Interviewer: The target is the probable chemoreceptor glutamine deamidase CheD from an unclassified Candidatus Omnitrophota bacterium, possibly just one domain of it: MEVHEIHVGMADMKVARSPAILTSLGIGSCVGIVLYYPRLKIGGMAHIMLPDIEVVRNKSNRAKFANTAVPDLLREMEQMGAEKLMIKAKIMGGAHMFCFAKSSTVFNIGERNVEKVKQILQELRIKIVAEDTGGCYGRSLFFDLDTGLVRVRTIAHGEKIL

The starting design is an 87-residue minibinder: MKGLTKKERKEVAEALVMQGYEMLQTLLALKEMAEMTNYSKKLKKLARKEFKEHEKIFRKLAKFVRKNFPEQEYYNKKLDRYEEMLQ

Backbone model:
Amino acid sequence: MEVHEIHVGMADMKVARSPAILTSLGIGSCVGIVLYYPRLKIGGMAHIMLPDIEVVRNKSNRAKFANTAVPDLLREMEQMGAEKLMIKAKIMGGAHMFCFAKSSTVFNIGERNVEKVKQILQELRIKIVAEDTGGCYGRSLFFDLDTGLVRVRTIAHGEKIL
Amino acid sequence: MKGLTKKERKEVAEALVMQGYEMLQTLLALKEMAEMTNYSKKLKKLARKEFKEHEKIFRKLAKFVRKNFPEQEYYNKKLDRYEEMLQ
Repeated sequence: MEVHEIHVGMADMKVARSPAILTSLGIGSCVGIVLYYPRLKIGGMAHIMLPDIEVVRNKSNRAKFANTAVPDLLREMEQMGAEKLMIKAKIMGGAHMFCFAKSSTVFNIGERNVEKVKQILQELRIKIVAEDTGGCYGRSLFFDLDTGLVRVRTIAHGEKIL
Repeated sequence: MKGLTKKERKEVAEALVMQGYEMLQTLLALKEMAEMTNYSKKLKKLARKEFKEHEKIFRKLAKFVRKNFPEQEYYNKKLDRYEEMLQ
């Protein structure tokens, strides 16, 4: 049986059932959120760019924002038969991609994204069971829906399995 | 770059373009922040300043890849797309 790879790019989200690998490459200040329902092996991945849809004028892409992408991801998984109480989350990303730059003041956009994602997951009462956030380097994610494991690859900082 | 094999040139170009994509995420976020309704004029001005400073670094990276890896057409096209997204 061939494993289906599904790409989740910047400001995008996807839901699927096993067998599938959800991938997101080169996450910088964005945050990759995975939700997993092990009983039916249903998973979702979002690659959010900004914390809050309410403060921008163009609201057409709900997958771009933490406070709309995360609830939408949950809703799509529930429509496939997932039960919220059994869904667990893992979050990765939120890096400061210009740590090396001389700059007088830095909005830490990555940190703000992580903070909002945690807030939304807490409000939805979804437990975060793994986290790999911050730092000054990008991450690529490979979420295997058969196992629920996320392989996190970096160029220079090794590889983790969450 | 001297001493790199054909495979190594592709791998280096890929890594640099990946770094560019990661930088792009912050640049696009700063651009959006400059227009946010709940930010003060001072914070919006700071977001524009940070964007300009970081954009220079990104453009130097793009220029370096085009100069040193011109045969890597796939990756140079990705950089063209990233620059278009910043406009």

What does the site look like?

Designer: It is mostly loops. The binder's first helix lies across target M10 and the stretch from L25 to C30, the following loop meets target V55, and the first two helices share target F98 and F107. All structures and binding effects here are computed predictions, with no experimental measurements behind them.

Interviewer: The starting design is our reference until another outranks it. What about H54F, where a second-helix histidine rests against target F98?

Designer: It ranks far worse. No reliable bound arrangement emerges, so there are no new contacts to interpret. Perhaps the larger, nonpolar ring does not fit.

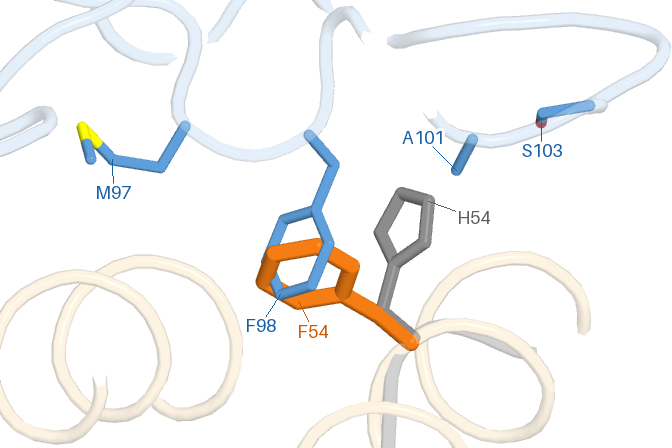
H54F overlaid on the earlier design's pose, with the old side chain gray, the new one orange, and target M97, F98, A101 and S103 blue. Only one of the repeated predictions is pictured each time, with dashes for its possible hydrogen bonds; the text follows the consensus of the predictions, so the two can differ.

Interviewer: M36A/T37V changes the binder's loop. M36 touches target V55 and V56, and T37 shares a backbone hydrogen bond with V55. What happens?

Designer: Predicted affinity is much higher, and this becomes the reference. A36 still touches target V55, while V37 keeps the backbone bond and nestles against V55, V56 and R57. Binder A29 and M33 also reach target L50. Replacing a hydroxyl with a methyl may suit this valine-rich patch, though neither mutation is tested alone.

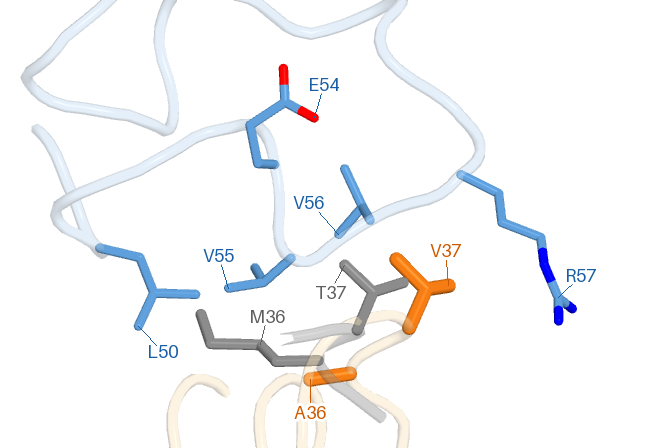
M36A/T37V beside target L50, V55, V56 and R57.

Interviewer: Binder E32 touches target L50 and forms a salt bridge with K64. How does E32D fare?

Designer: It ranks about the same, and the reference keeps glutamate. Aspartate makes both contacts, suggesting that a shorter acid can still reach the lysine.

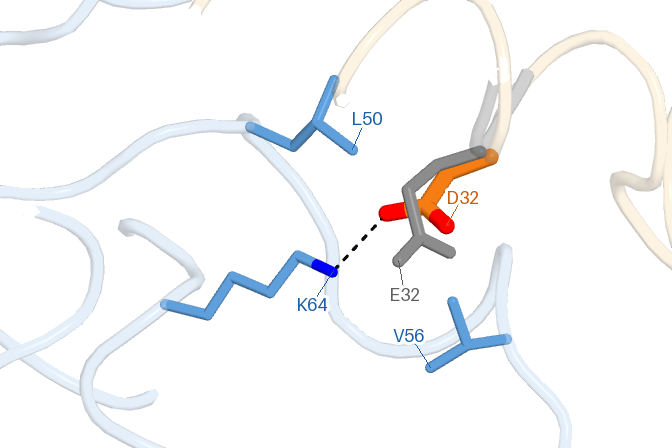
E32D with target L50, V56 and K64.

Interviewer: And T26D/A36G? Binder T26 hydrogen-bonds to target S29 and touches F98, while A36 sits against target V55.

Designer: The pair is predicted to bind worse and is dropped. D26 keeps those partners and adds a bond to the backbone of target M97, but G36 only grazes V55 and R57. Binder K44 also comes near the similarly charged target R57. That repulsion, a floppier loop or a partly buried carboxylate could each be responsible.

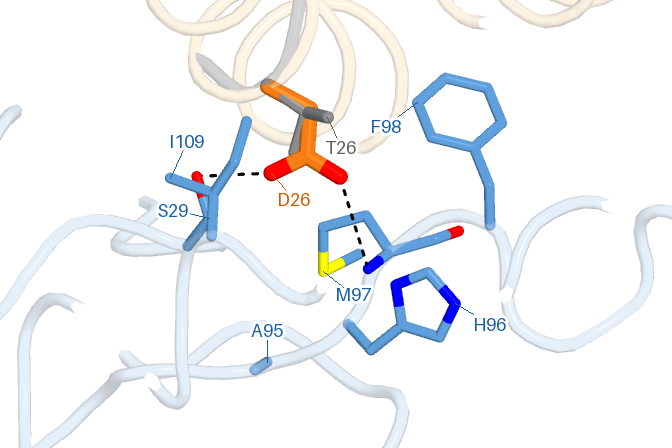
T26D among target S29, M97, F98 and I109.

Interviewer: In E35Q/A36E, binder E35 starts out just brushing target V55, with A36 in closer contact. What is the result?

Designer: Predicted affinity is much lower, so the reference stands. Q35 gains a backbone hydrogen bond to target R57, and E36 touches V55 and bonds to the V56 backbone. However, binder V37 loses its bond and packing with V55, and M33 leaves target L50. The new polar contacts seem to come at the cost of the loop's fit.

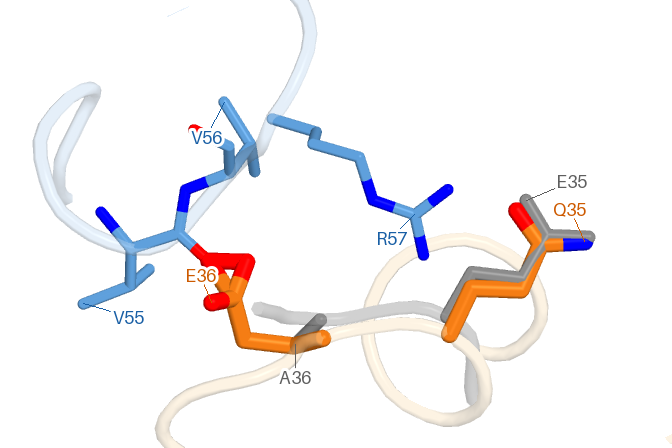
E35Q/A36E next to target V55, V56 and R57.

Interviewer: What does E22Q do? That glutamate lies against target G26, G28, M97 and G138.

Designer: It is predicted to boost binding greatly, and it joins M36A/T37V in the reference. Glutamine touches the same residues, so the contacts alone don't explain it. Glycines and methionine offer no countercharge, and a neutral amide probably costs less to withdraw from water.

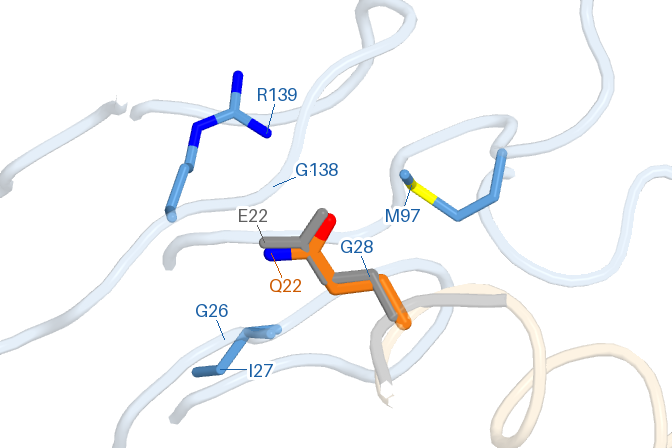
E22Q amid target G26, G28, M97 and G138.

Interviewer: Consider Y21L/L46R. Binder Y21 touches target M10 and G26 and hydrogen-bonds to the M10 backbone. L46 leans on target F107.

Designer: That design ranks worse and is set aside. R46 keeps F107 and adds target V106, but L21 loses the bond and only skims target L25 and G26. Losing tyrosine's reach and hydroxyl is a plausible cause, although the arginine may contribute.

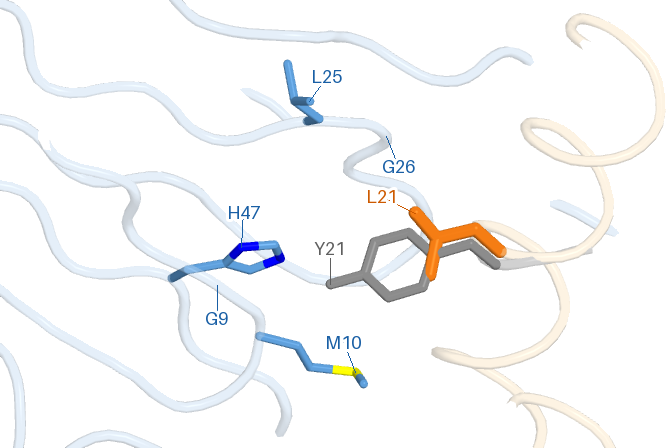
Y21L near target M10, L25 and G26.

Interviewer: Q19L/Y21M replaces the same tyrosine, along with a glutamine that scarcely reaches target M97. How does it compare?

Designer: Predicted affinity is lower, so neither mutation stays. L19 remains marginal, and M21 touches target G26 but not M10, while binder Q25 gains a bond to the target S29 backbone. Both designs lacking the tyrosine lose its hold on M10, which suggests that hold matters, though each carries a second mutation.

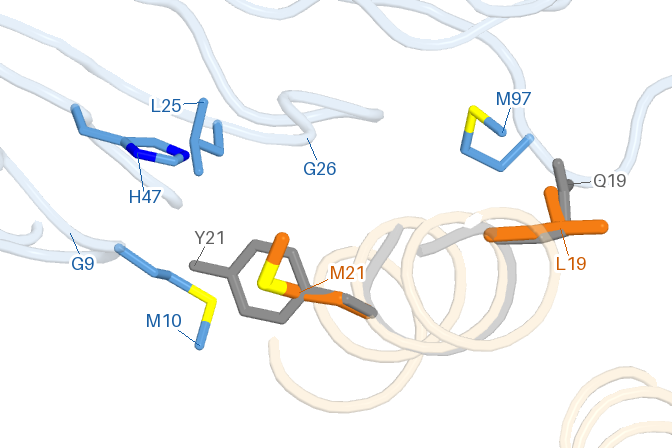
Q19L/Y21M with target M10, G26 and M97.

Interviewer: What about Q22E/V37L? Q22 sits among the target's glycines and M97, while V37 touches target V55 and R57 and bonds to the V55 backbone.

Designer: This is predicted to diminish binding, and the reference holds. E22 has the same neighbours, and L37 keeps valine's contacts while adding target V56. The restored charge is the likelier cause, given the result for E22Q alone. Leucine's own effect is unresolved.

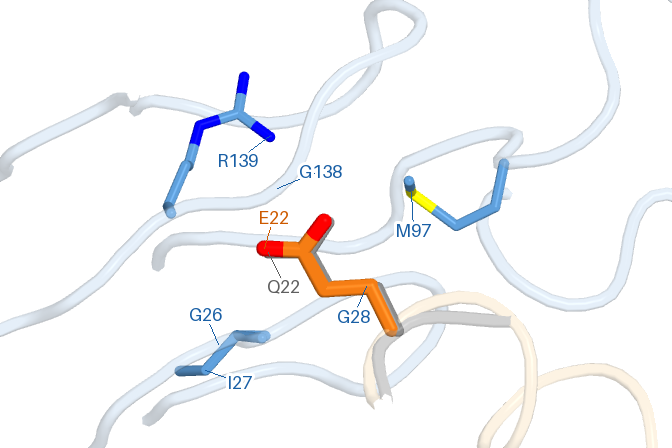
Q22E surrounded by target G26, G28, M97 and G138.

Interviewer: Binder Q25 hydrogen-bonds to the backbones of target G26, G28 and C30 and touches M10, I27 and C30. Binder L30 meets target F107 and I109. What comes of Q25W/L30V?

Designer: It is predicted to bind far worse and is discarded. W25 lies against target M10 and M49 without those bonds, and V30 keeps only I109. Binder Y21 loses its bond too, and M18 moves from target L25 and G26 to I155. The bulky indole may displace the helix, though the two mutations aren't separated.

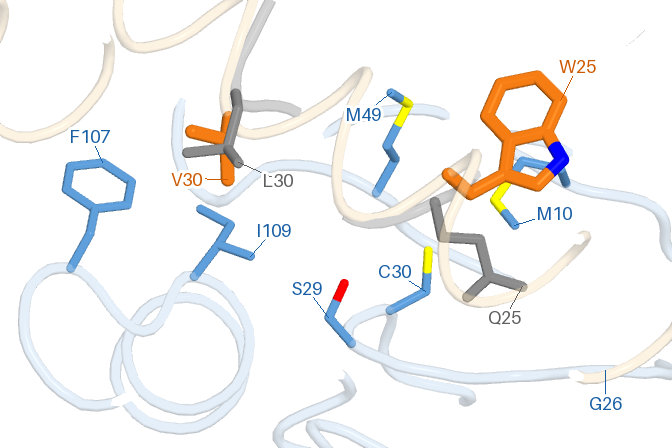
Q25W/L30V beside target M10, C30, M49, F107 and I109.

Interviewer: And Q19K, at the glutamine on the fringe of target M97?

Designer: Predicted affinity is essentially unchanged, so Q19 stays. Lysine makes fuller contact with M97, but this peripheral position appears to contribute little.

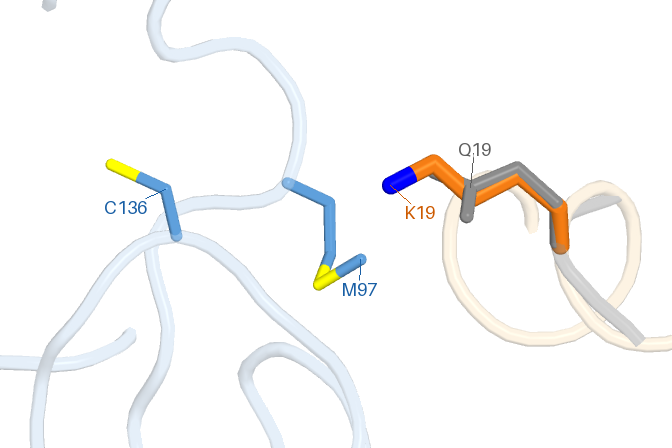
Q19K with target M97 and C136.

Interviewer: V37M changes the loop valine that rests on target V55 and R57. Where does it rank?

Designer: It ranks worse, and valine is retained. Methionine keeps the backbone bond and the R57 contact but no longer packs against V55. Binder N38 also loses V55, and M33 loses target L50. A compact, branched side chain probably seats this loop better.

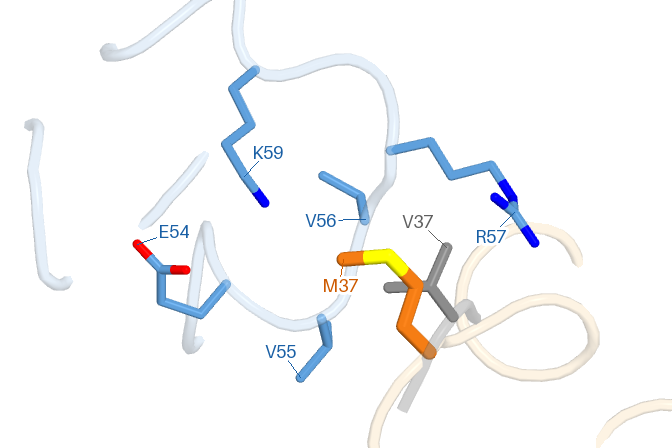
V37M alongside target V55, V56 and R57.

Interviewer: Q25L/Y39W replaces the glutamine bonded to the target's backbone and a loop tyrosine in faint contact with target V55 and F107. What follows?

Designer: Predicted affinity is far lower, leaving the reference as it is. W39 settles against F107, and binder L25 touches target M10 and C30, but the hydrogen bonds from binder positions 25 and 21 disappear. Leucine's lack of a polar group is the likely problem, though this pair cannot clear the tryptophan.

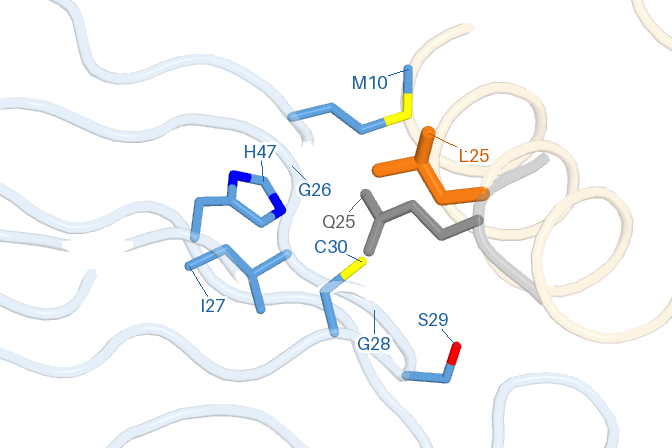
Q25L among target M10, G26, G28 and C30.

Interviewer: How does E32D behave now that the reference carries Q22? The glutamate still contacts target L50 and K64.

Designer: Again it ranks about level and isn't adopted. The packing and salt bridge both survive, so either acid seems adequate.

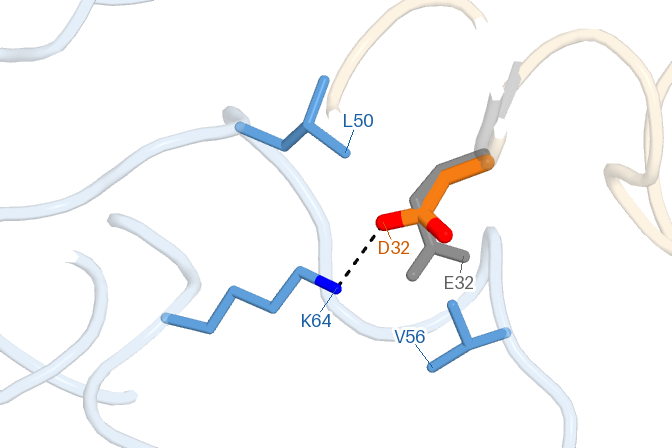
E32D near target L50, V56 and K64.

Interviewer: What about Q25F/L43M? Q25 has its bonds to target G26, G28 and C30, and second-helix L43 touches target F107.

Designer: It ranks far worse and isn't kept. M43 preserves the F107 contact, while F25 meets target M10 and M49 without glutamine's bonds. Binder Y21 and E50 lose their bonds to target M10 and V106, respectively, and binder L28 leaves M10. As with tryptophan, an aromatic ring seems a poor substitute for the amide.

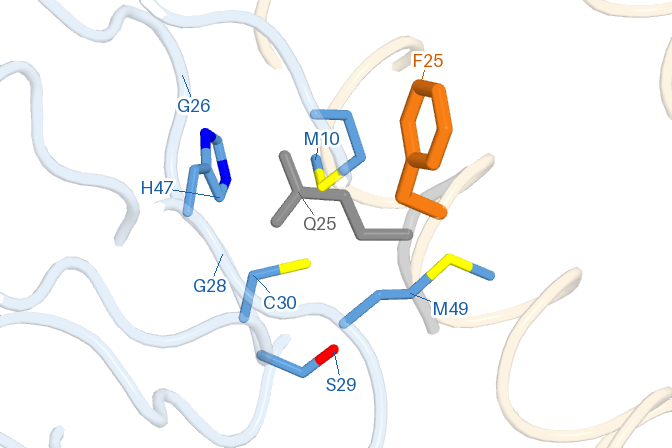
Q25F with target M10, G26, G28, C30 and M49.

Interviewer: And Q25L alone, changing only that backbone-bonded glutamine?

Designer: It is predicted to diminish binding sharply, so Q25 remains. Leucine touches target M10 and C30 but makes none of the bonds. Binder Y21 loses M10 entirely, and M18 loses target G26. This mutation therefore suffices for a large predicted loss without Y39W, and the missing amide offers a common explanation for every replacement tried here.

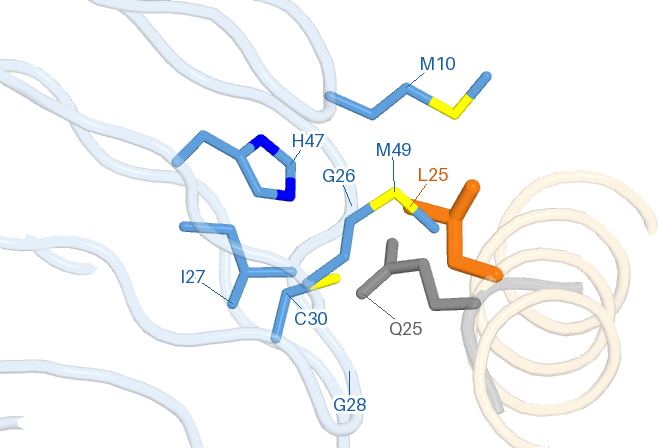
Q25L beside target M10, G26, I27, G28 and C30.

Interviewer: Which design is best overall?

Designer: The one carrying E22Q/M36A/T37V, which ranks far better than the start and has a confidently predicted interface: MKGLTKKERKEVAEALVMQGYQMLQTLLALKEMAEAVNYSKKLKKLARKEFKEHEKIFRKLAKFVRKNFPEQEYYNKKLDRYEEMLQ

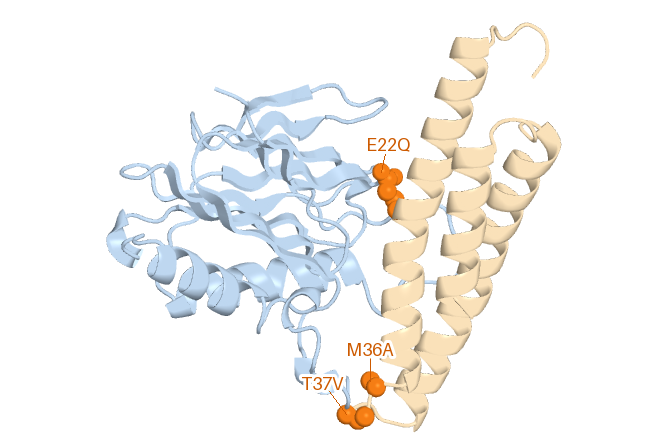
The whole final complex, with the target pale blue, the binder pale orange, and the E22Q/M36A/T37V side chains as orange spheres.

Interviewer: So what does this target want from a binder?

Designer: The predictions favor two glutamines on the first helix: Q25 to bond with the backbone of target G26, G28 and C30, and Q22 to sit uncharged among the glycines and M97. They also favor the compact A36/V37 loop against target V55 and, on evidence from paired mutations, Y21 reaching target M10. Binder position 32 accepts either acid opposite target K64, and position 19 tolerates lysine. Around these, mostly hydrophobic binder residues cover target L50, F98, F107 and I109.

They disfavor hydrophobic replacements at binder position 25, glutamate at 22, methionine at 37 and phenylalanine in place of H54. T26D/A36G and E35Q/A36E are also best avoided: both add hydrogen bonds, yet loosen the loop's contact with target V55 and are predicted to bind worse.